At the middle of this binding site is a valine, set in a short loop between two strands of an HMA domain-containing protein from an unclassified Spiroplasma. That protein was the target, and the binder was a nanobody of 125 residues.

Target sequence: MTLVKIHVPELICSSCSMAIEKRLKKIPNIEFQIGIVTRTVKITYDETLVTKEVIFQQIKKAGYDFDEIATEQL

Starting nanobody: QVQLVESGGGSVQAGGSLRLSCAASGRSISTYDMAWFRQAPGKERENVAVITYIRNRTYYAESVKGRFTISRDNAKNTVYLQMNSLKPEDTAVYYCAADDFSSGSVKYGYGEEYWGQGTQVTVSS

The valine is the target's V37 (both chains are numbered sequentially, without an antibody scheme). In the starting design, the nanobody's F37, D99, E113 and W115 surrounded it. CDR3 ran along the target strand containing F32 and I34 and reached a neighboring helix, while CDR2 met the stretch from D67 to A70.

All the structures here were computed, and so was every verdict on whether a mutation helped, hurt or left binding alone. Each trial began from the best design so far and was compared with it.

## Trial 1: Y110I

The nanobody's Y110, in CDR3, hydrogen bonded to the target's S17 and E21 and lay against both, as well as I34 and I36. With isoleucine there, the design ranked worse. I110 kept the contacts with the target isoleucines but lost those with the helix, probably because it lacks tyrosine's reach and hydroxyl.

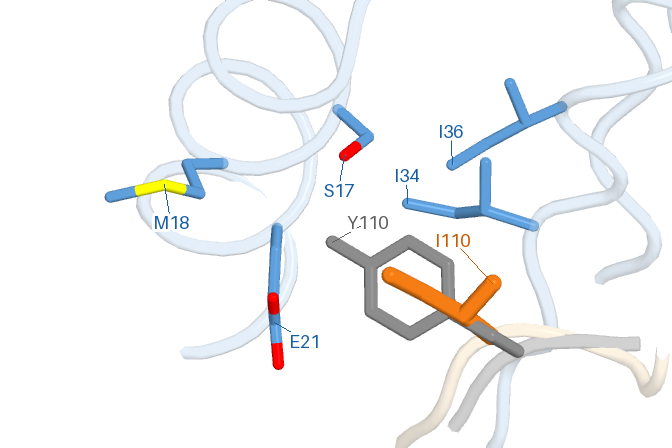
Y110I near the target's S17, E21, I34 and I36, with the old side chain gray, the new one orange and target residues blue. Dashes in these pictures mark polar contacts in a single prediction; the description keeps to bonds found in a majority of the models.

## Trial 2: D33E and D99S

In CDR1, D33 formed a salt bridge with the target's K5 and touched T38. In CDR3, D99 sat against the target's G35, V37 and T38, hydrogen bonding to the backbone of V37 and T38 and to the T38 side chain.

Lengthening the first to glutamate while changing the second to serine was predicted to impair binding severely. No reliable pose emerged, and the damage could not be assigned to either mutation alone.

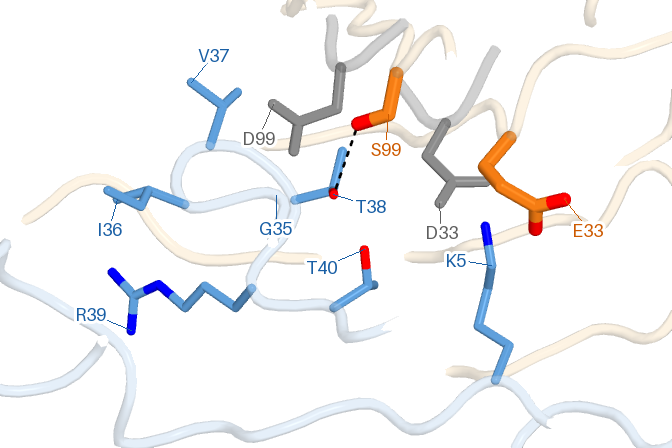
D33E and D99S beside the target's K5 and residues G35 to T40.

## Trial 3: D99G

Glycine removed the side chain that D99 had set against the target's V37 loop. This design ranked far worse, and its position on the target was uncertain. A carboxylate is well suited to accepting hydrogen bonds from a loop's backbone NH groups, so the mutation probably removed an anchor.

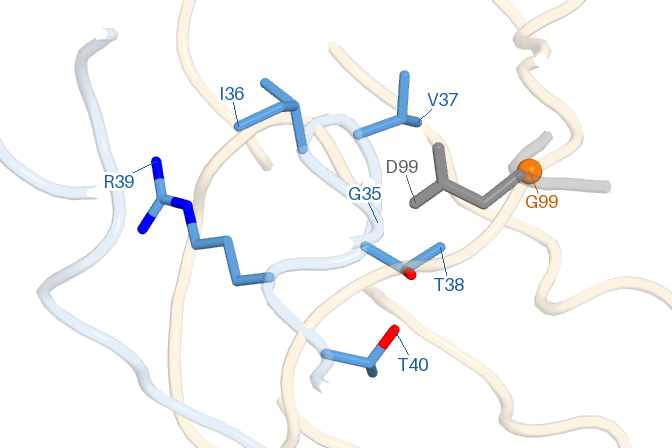
D99G laid onto the earlier design's pose, beside the target's G35 to T40.

## Trial 4: R57E

R57, in CDR2, made a salt bridge with the target's D67, hydrogen bonded to the backbone of E68 and rested on I69. The glutamate variant was predicted to bind worse. It could not be placed with confidence, but repulsion is a likely explanation, since a negative charge had replaced a positive one beside an acidic stretch.

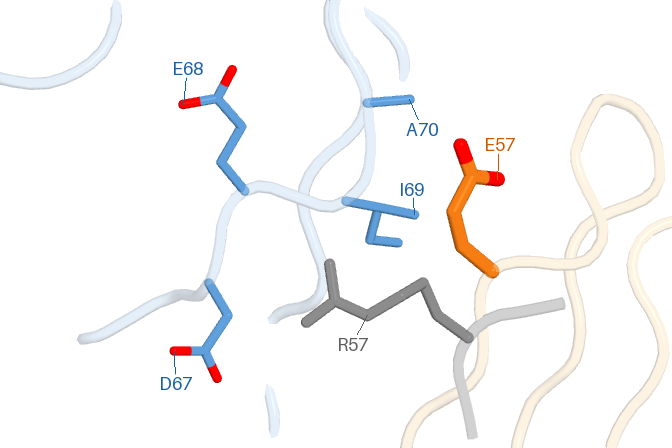
R57E next to the target's D67, E68, I69 and A70.

## Trial 5: F101A and Y110H

These mutations replaced two aromatic residues of CDR3. F101 lay across the target's K5, Q33, I34, G35 and K42, while Y110 linked the helix to I34 and I36. The pair ranked worse and gave no dependable pose. Both new side chains are smaller and probably covered less of the target, though their effects could not be separated.

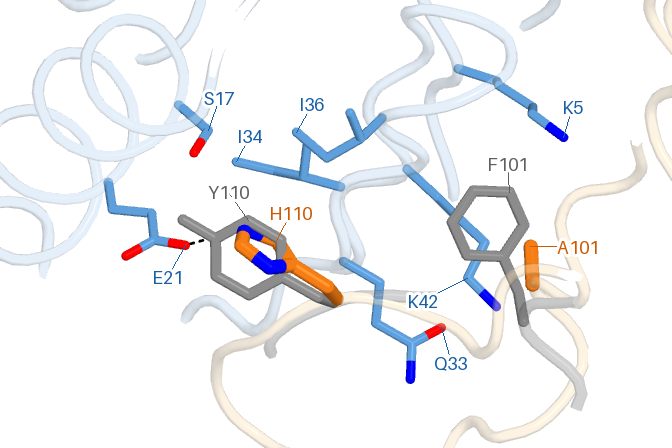
F101A and Y110H with the target's K5, S17, E21, Q33, I34, I36 and K42.

## Trial 6: G104F

G104, in CDR3, had no lasting contact with the target. Putting phenylalanine there left the ranking about the same. The ring found no steady partner either, suggesting that hydrophobic bulk adds little when it has nothing to lie against. The mutation was not kept.

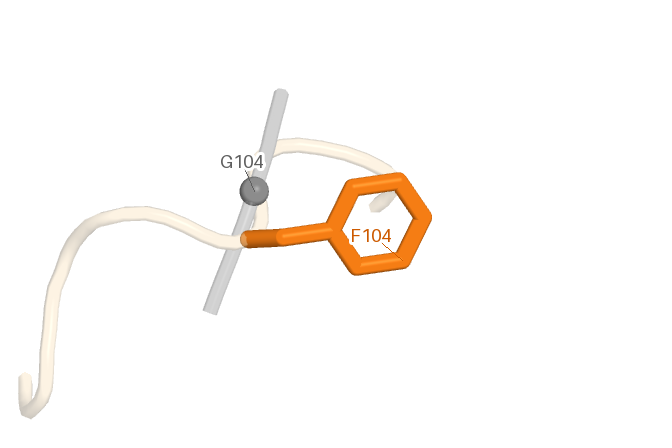
G104F, with no target residue close enough to be drawn.

## Trial 7: V50G

V50, in CDR2, rested against the target's T38, and replacing it with glycine was predicted to impair binding. The T38 contact disappeared, as did the bond from R57 to the target's E68 backbone and the contact of F101 with K5. New contacts formed from the nanobody's I54, Y59 and G104 to the target's L3, T38 and Q33, respectively. A gap beside T38 may have let the interface settle less favorably.

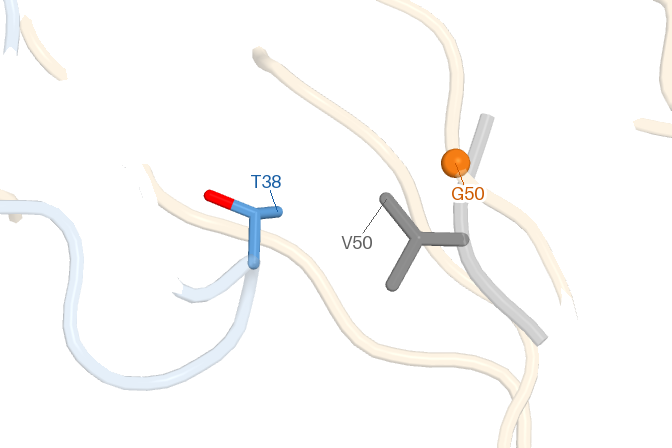
V50G beside the target's T38.

## Trial 8: F101W

Tryptophan put a larger ring system where F101 covered the target's Q33 to G35, K5 and K42. It ranked worse. W101 retained most of those partners but exchanged K42 for T40, which suggests that the extra bulk shifted the ring from a better fit.

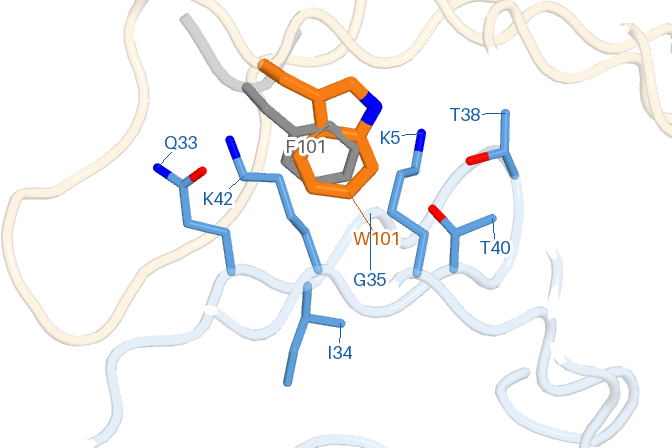
F101W among the target's K5, Q33, I34, G35, T40 and K42.

## Trial 9: D99E and S103K

D99, hydrogen bonded to the target's V37 loop, became glutamate, and S103, which only grazed the target's Q33, became lysine. The design was predicted to bind better, and both mutations were carried forward.

E99 lay less closely against T38 but kept the aspartate's hydrogen bonds and added one to the backbone of the target's I36. K103 still only grazed Q33. The longer acid's fuller grip on the loop is a plausible explanation, although neither mutation was tested alone.

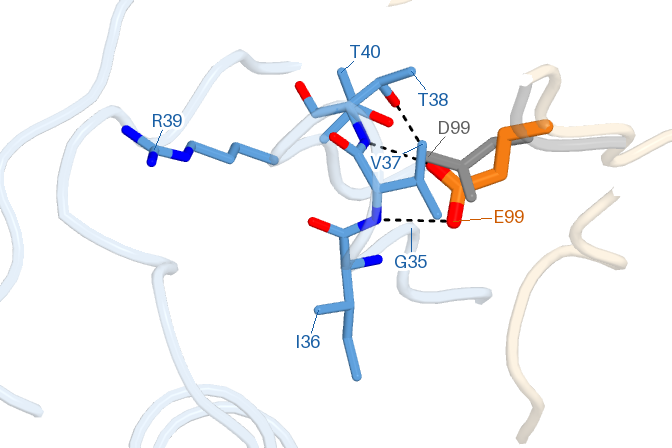
D99E beside the target's G35, I36, V37 and T38.

## Trial 10: Y110N

In the best design so far, Y110 still hydrogen bonded to the target's S17 and E21 and touched I34 and I36. Asparagine in its place ranked worse. N110 merely brushed the target's Q33 and I34, while the nanobody's K107 lost contact with E31 and its W115 with V37. Polarity without tyrosine's length and ring was apparently not enough.

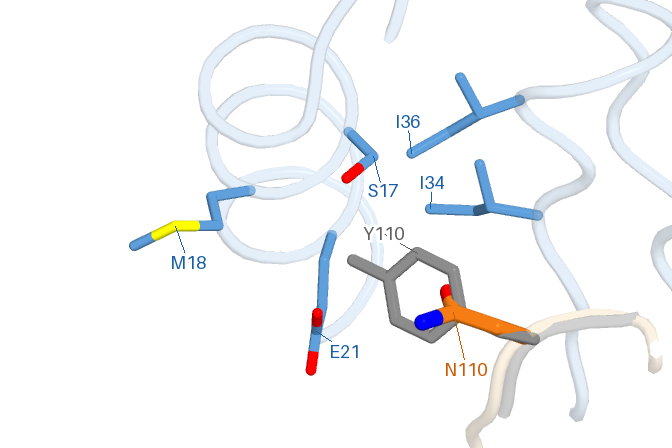
Y110N near the target's S17, E21, I34 and I36.

## Trial 11: D33E

This time D33, which paired with the target's K5 and touched T38, was lengthened on its own. The mutation was predicted to impair binding. E33 kept both interactions, and the nanobody's Y53 gained a hydrogen bond to K5, but F101 traded K5 for the target's T40. The longer acid may have disturbed the fit around the lysine, though the contacts leave the cause unclear.

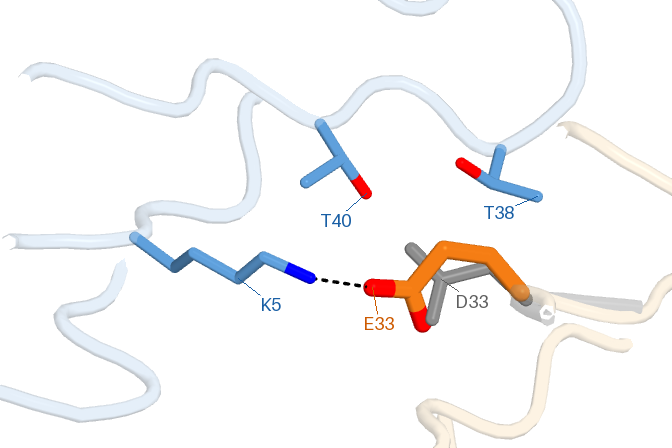
D33E with the target's K5, T38 and T40.

## Trial 12: Y110T

Threonine offered a hydroxyl on a short, branched side chain where Y110 spanned the target's S17, E21, I34 and I36. It ranked far worse, with no trustworthy pose. Taken with the other replacements, this suggests that the position needed a large ring and a hydroxyl held far from the backbone.

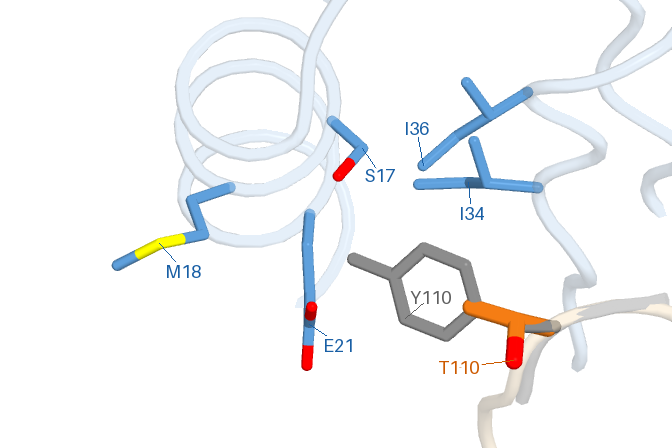
Y110T near the target's S17, E21, I34 and I36.

## Trial 13: Y108D

Y108, in CDR3, lay against the target's K25 and F32. The aspartate variant was predicted to bind worse. D108 still touched F32 and hydrogen bonded to its backbone, but no longer reached K25. The nanobody's K107 lost its own backbone bond to F32, while R55 gained contact with the target's A70. A small charged group was probably a poor cover for a phenyl ring and the hydrocarbon stem of a lysine.

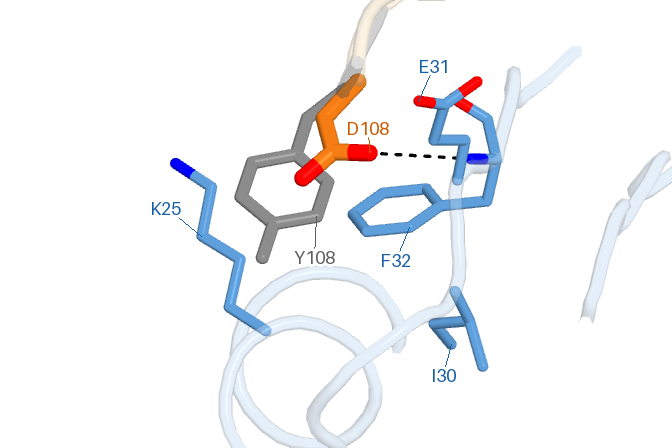
Y108D beside the target's K25, I30, E31 and F32.

## Trial 14: D100Y

D100, between E99 and F101 in CDR3, had no steady contact with the target. Changing it to tyrosine was predicted to improve binding, and the mutation joined the best design so far.

Y100 made no steady contact either. Nearby, S102 gained a hydrogen bond to the target's Q33, while K107 lost contact with E31. The effect may have come through the shape or charge of CDR3, but the contacts do not settle it.

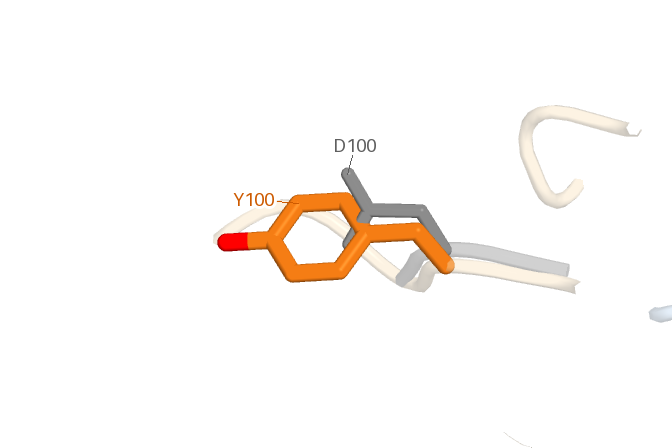
D100Y, with no target residue near enough to be shown.

## Trial 15: Y53N

Y53, in CDR2, made only glancing contact with the target's K5. The design with asparagine ranked better and became the best design so far. N53 hydrogen bonded to K5, probably because its compact amide could present an oxygen to the lysine more readily than the long tyrosine could.

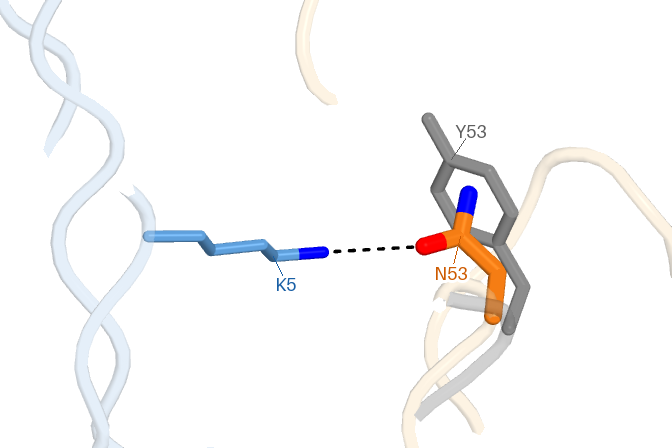
Y53N beside the target's K5.

## Trial 16: Y108F

Phenylalanine removed just the hydroxyl from Y108, which rested on the target's K25 and F32. Predicted binding was essentially unchanged, and the tyrosine stayed.

F108 kept both partners and also touched the target's E21 and I34. The nanobody's K107 gained a bond to the target's I27 backbone, while S102 lost its bond to K42 and Y110 its bond to E21. Compared with the aspartate result, this suggests that the ring mattered more than the hydroxyl.

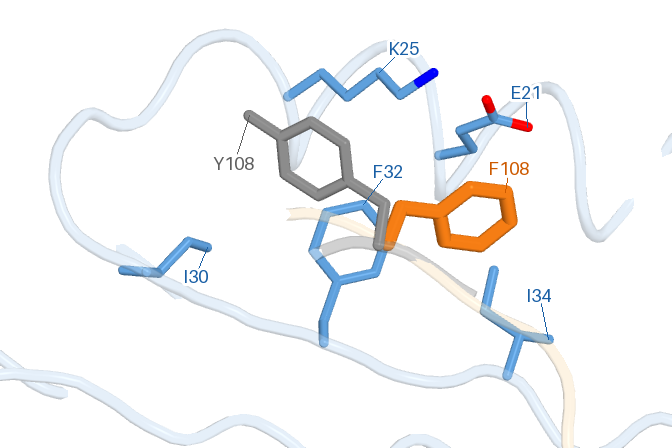
Y108F among the target's E21, K25, F32 and I34.

## Trial 17: V50T

V50, against the target's T38, was replaced with threonine, which is similar in shape but more polar. The two designs ranked about level, so valine was retained. T50 preserved the contact, and the nanobody's R55 gained a salt bridge with the target's E72. Since glycine had done worse, filling this space seemed to matter more than being strictly nonpolar.

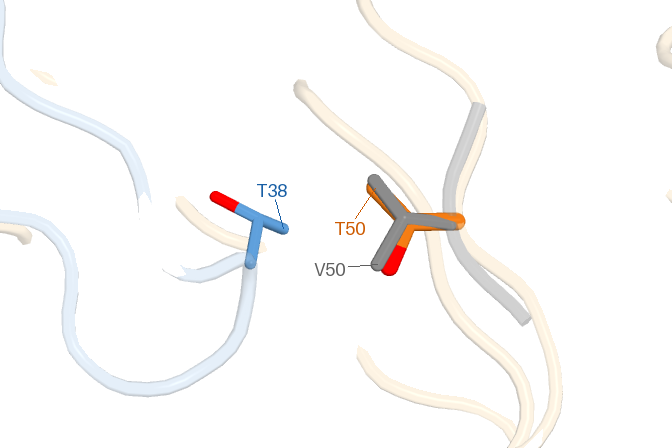
V50T beside the target's T38.

## Trial 18: K107R

K107, in CDR3, held the target's F32 through a hydrogen bond between their backbones. Arginine made little difference to predicted binding and was not adopted.

R107 kept that bond and added others to the backbone of the target's K25, I27 and I30. The nanobody's Y108 also gained contact with E21 and a hydrogen bond to K25. These additions may have only replaced bonds to water, a reminder that more contacts need not mean a better ranking.

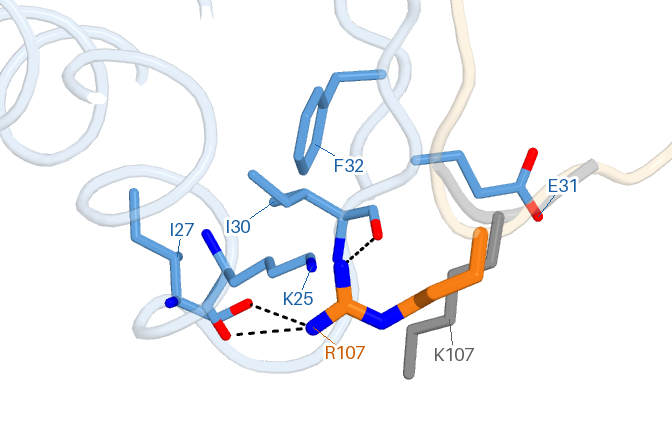
K107R near the target's K25, I27, I30 and F32.

## What this target wants

The best design overall came from trial 15 and carried Y53N, D99E, D100Y and S103K. It ranked far better than the start, and its interface was predicted with confidence.

Final nanobody: QVQLVESGGGSVQAGGSLRLSCAASGRSISTYDMAWFRQAPGKERENVAVITNIRNRTYYAESVKGRFTISRDNAKNTVYLQMNSLKPEDTAVYYCAAEYFSKGSVKYGYGEEYWGQGTQVTVSS

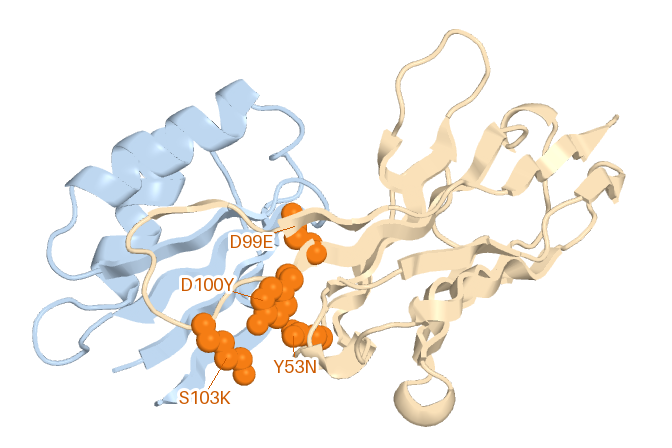
The final complex, with the target pale blue, the nanobody pale orange and side chains that differ from the start as orange spheres.

The predictions favor an acid at nanobody position 99 to grip the backbone of the target's I36 to T38, with glutamate present in the best design. They favor tyrosine at 110 between the helix and the target's isoleucines, phenylalanine at 101 over Q33 to G35, and an aromatic ring at 108 against K25 and F32.

Around the target's K5, the preferred nanobody residues were aspartate at 33 and asparagine at 53. Arginine at 57 suited the target's D67, and valine or threonine at 50 filled the space by T38. Tyrosine at 100 helped without steadily touching the target. The backbone pairing of nanobody residues 107, 109 and 111 with the target's F32 and I34 persisted in the final model, as did the framework contacts with V37, though their importance was not tested directly.

The predictions argue against stripping the side chain from 50 or 99, shrinking 110, placing an acid at 57 or 108, and enlarging the residues that already fit at 33 and 101.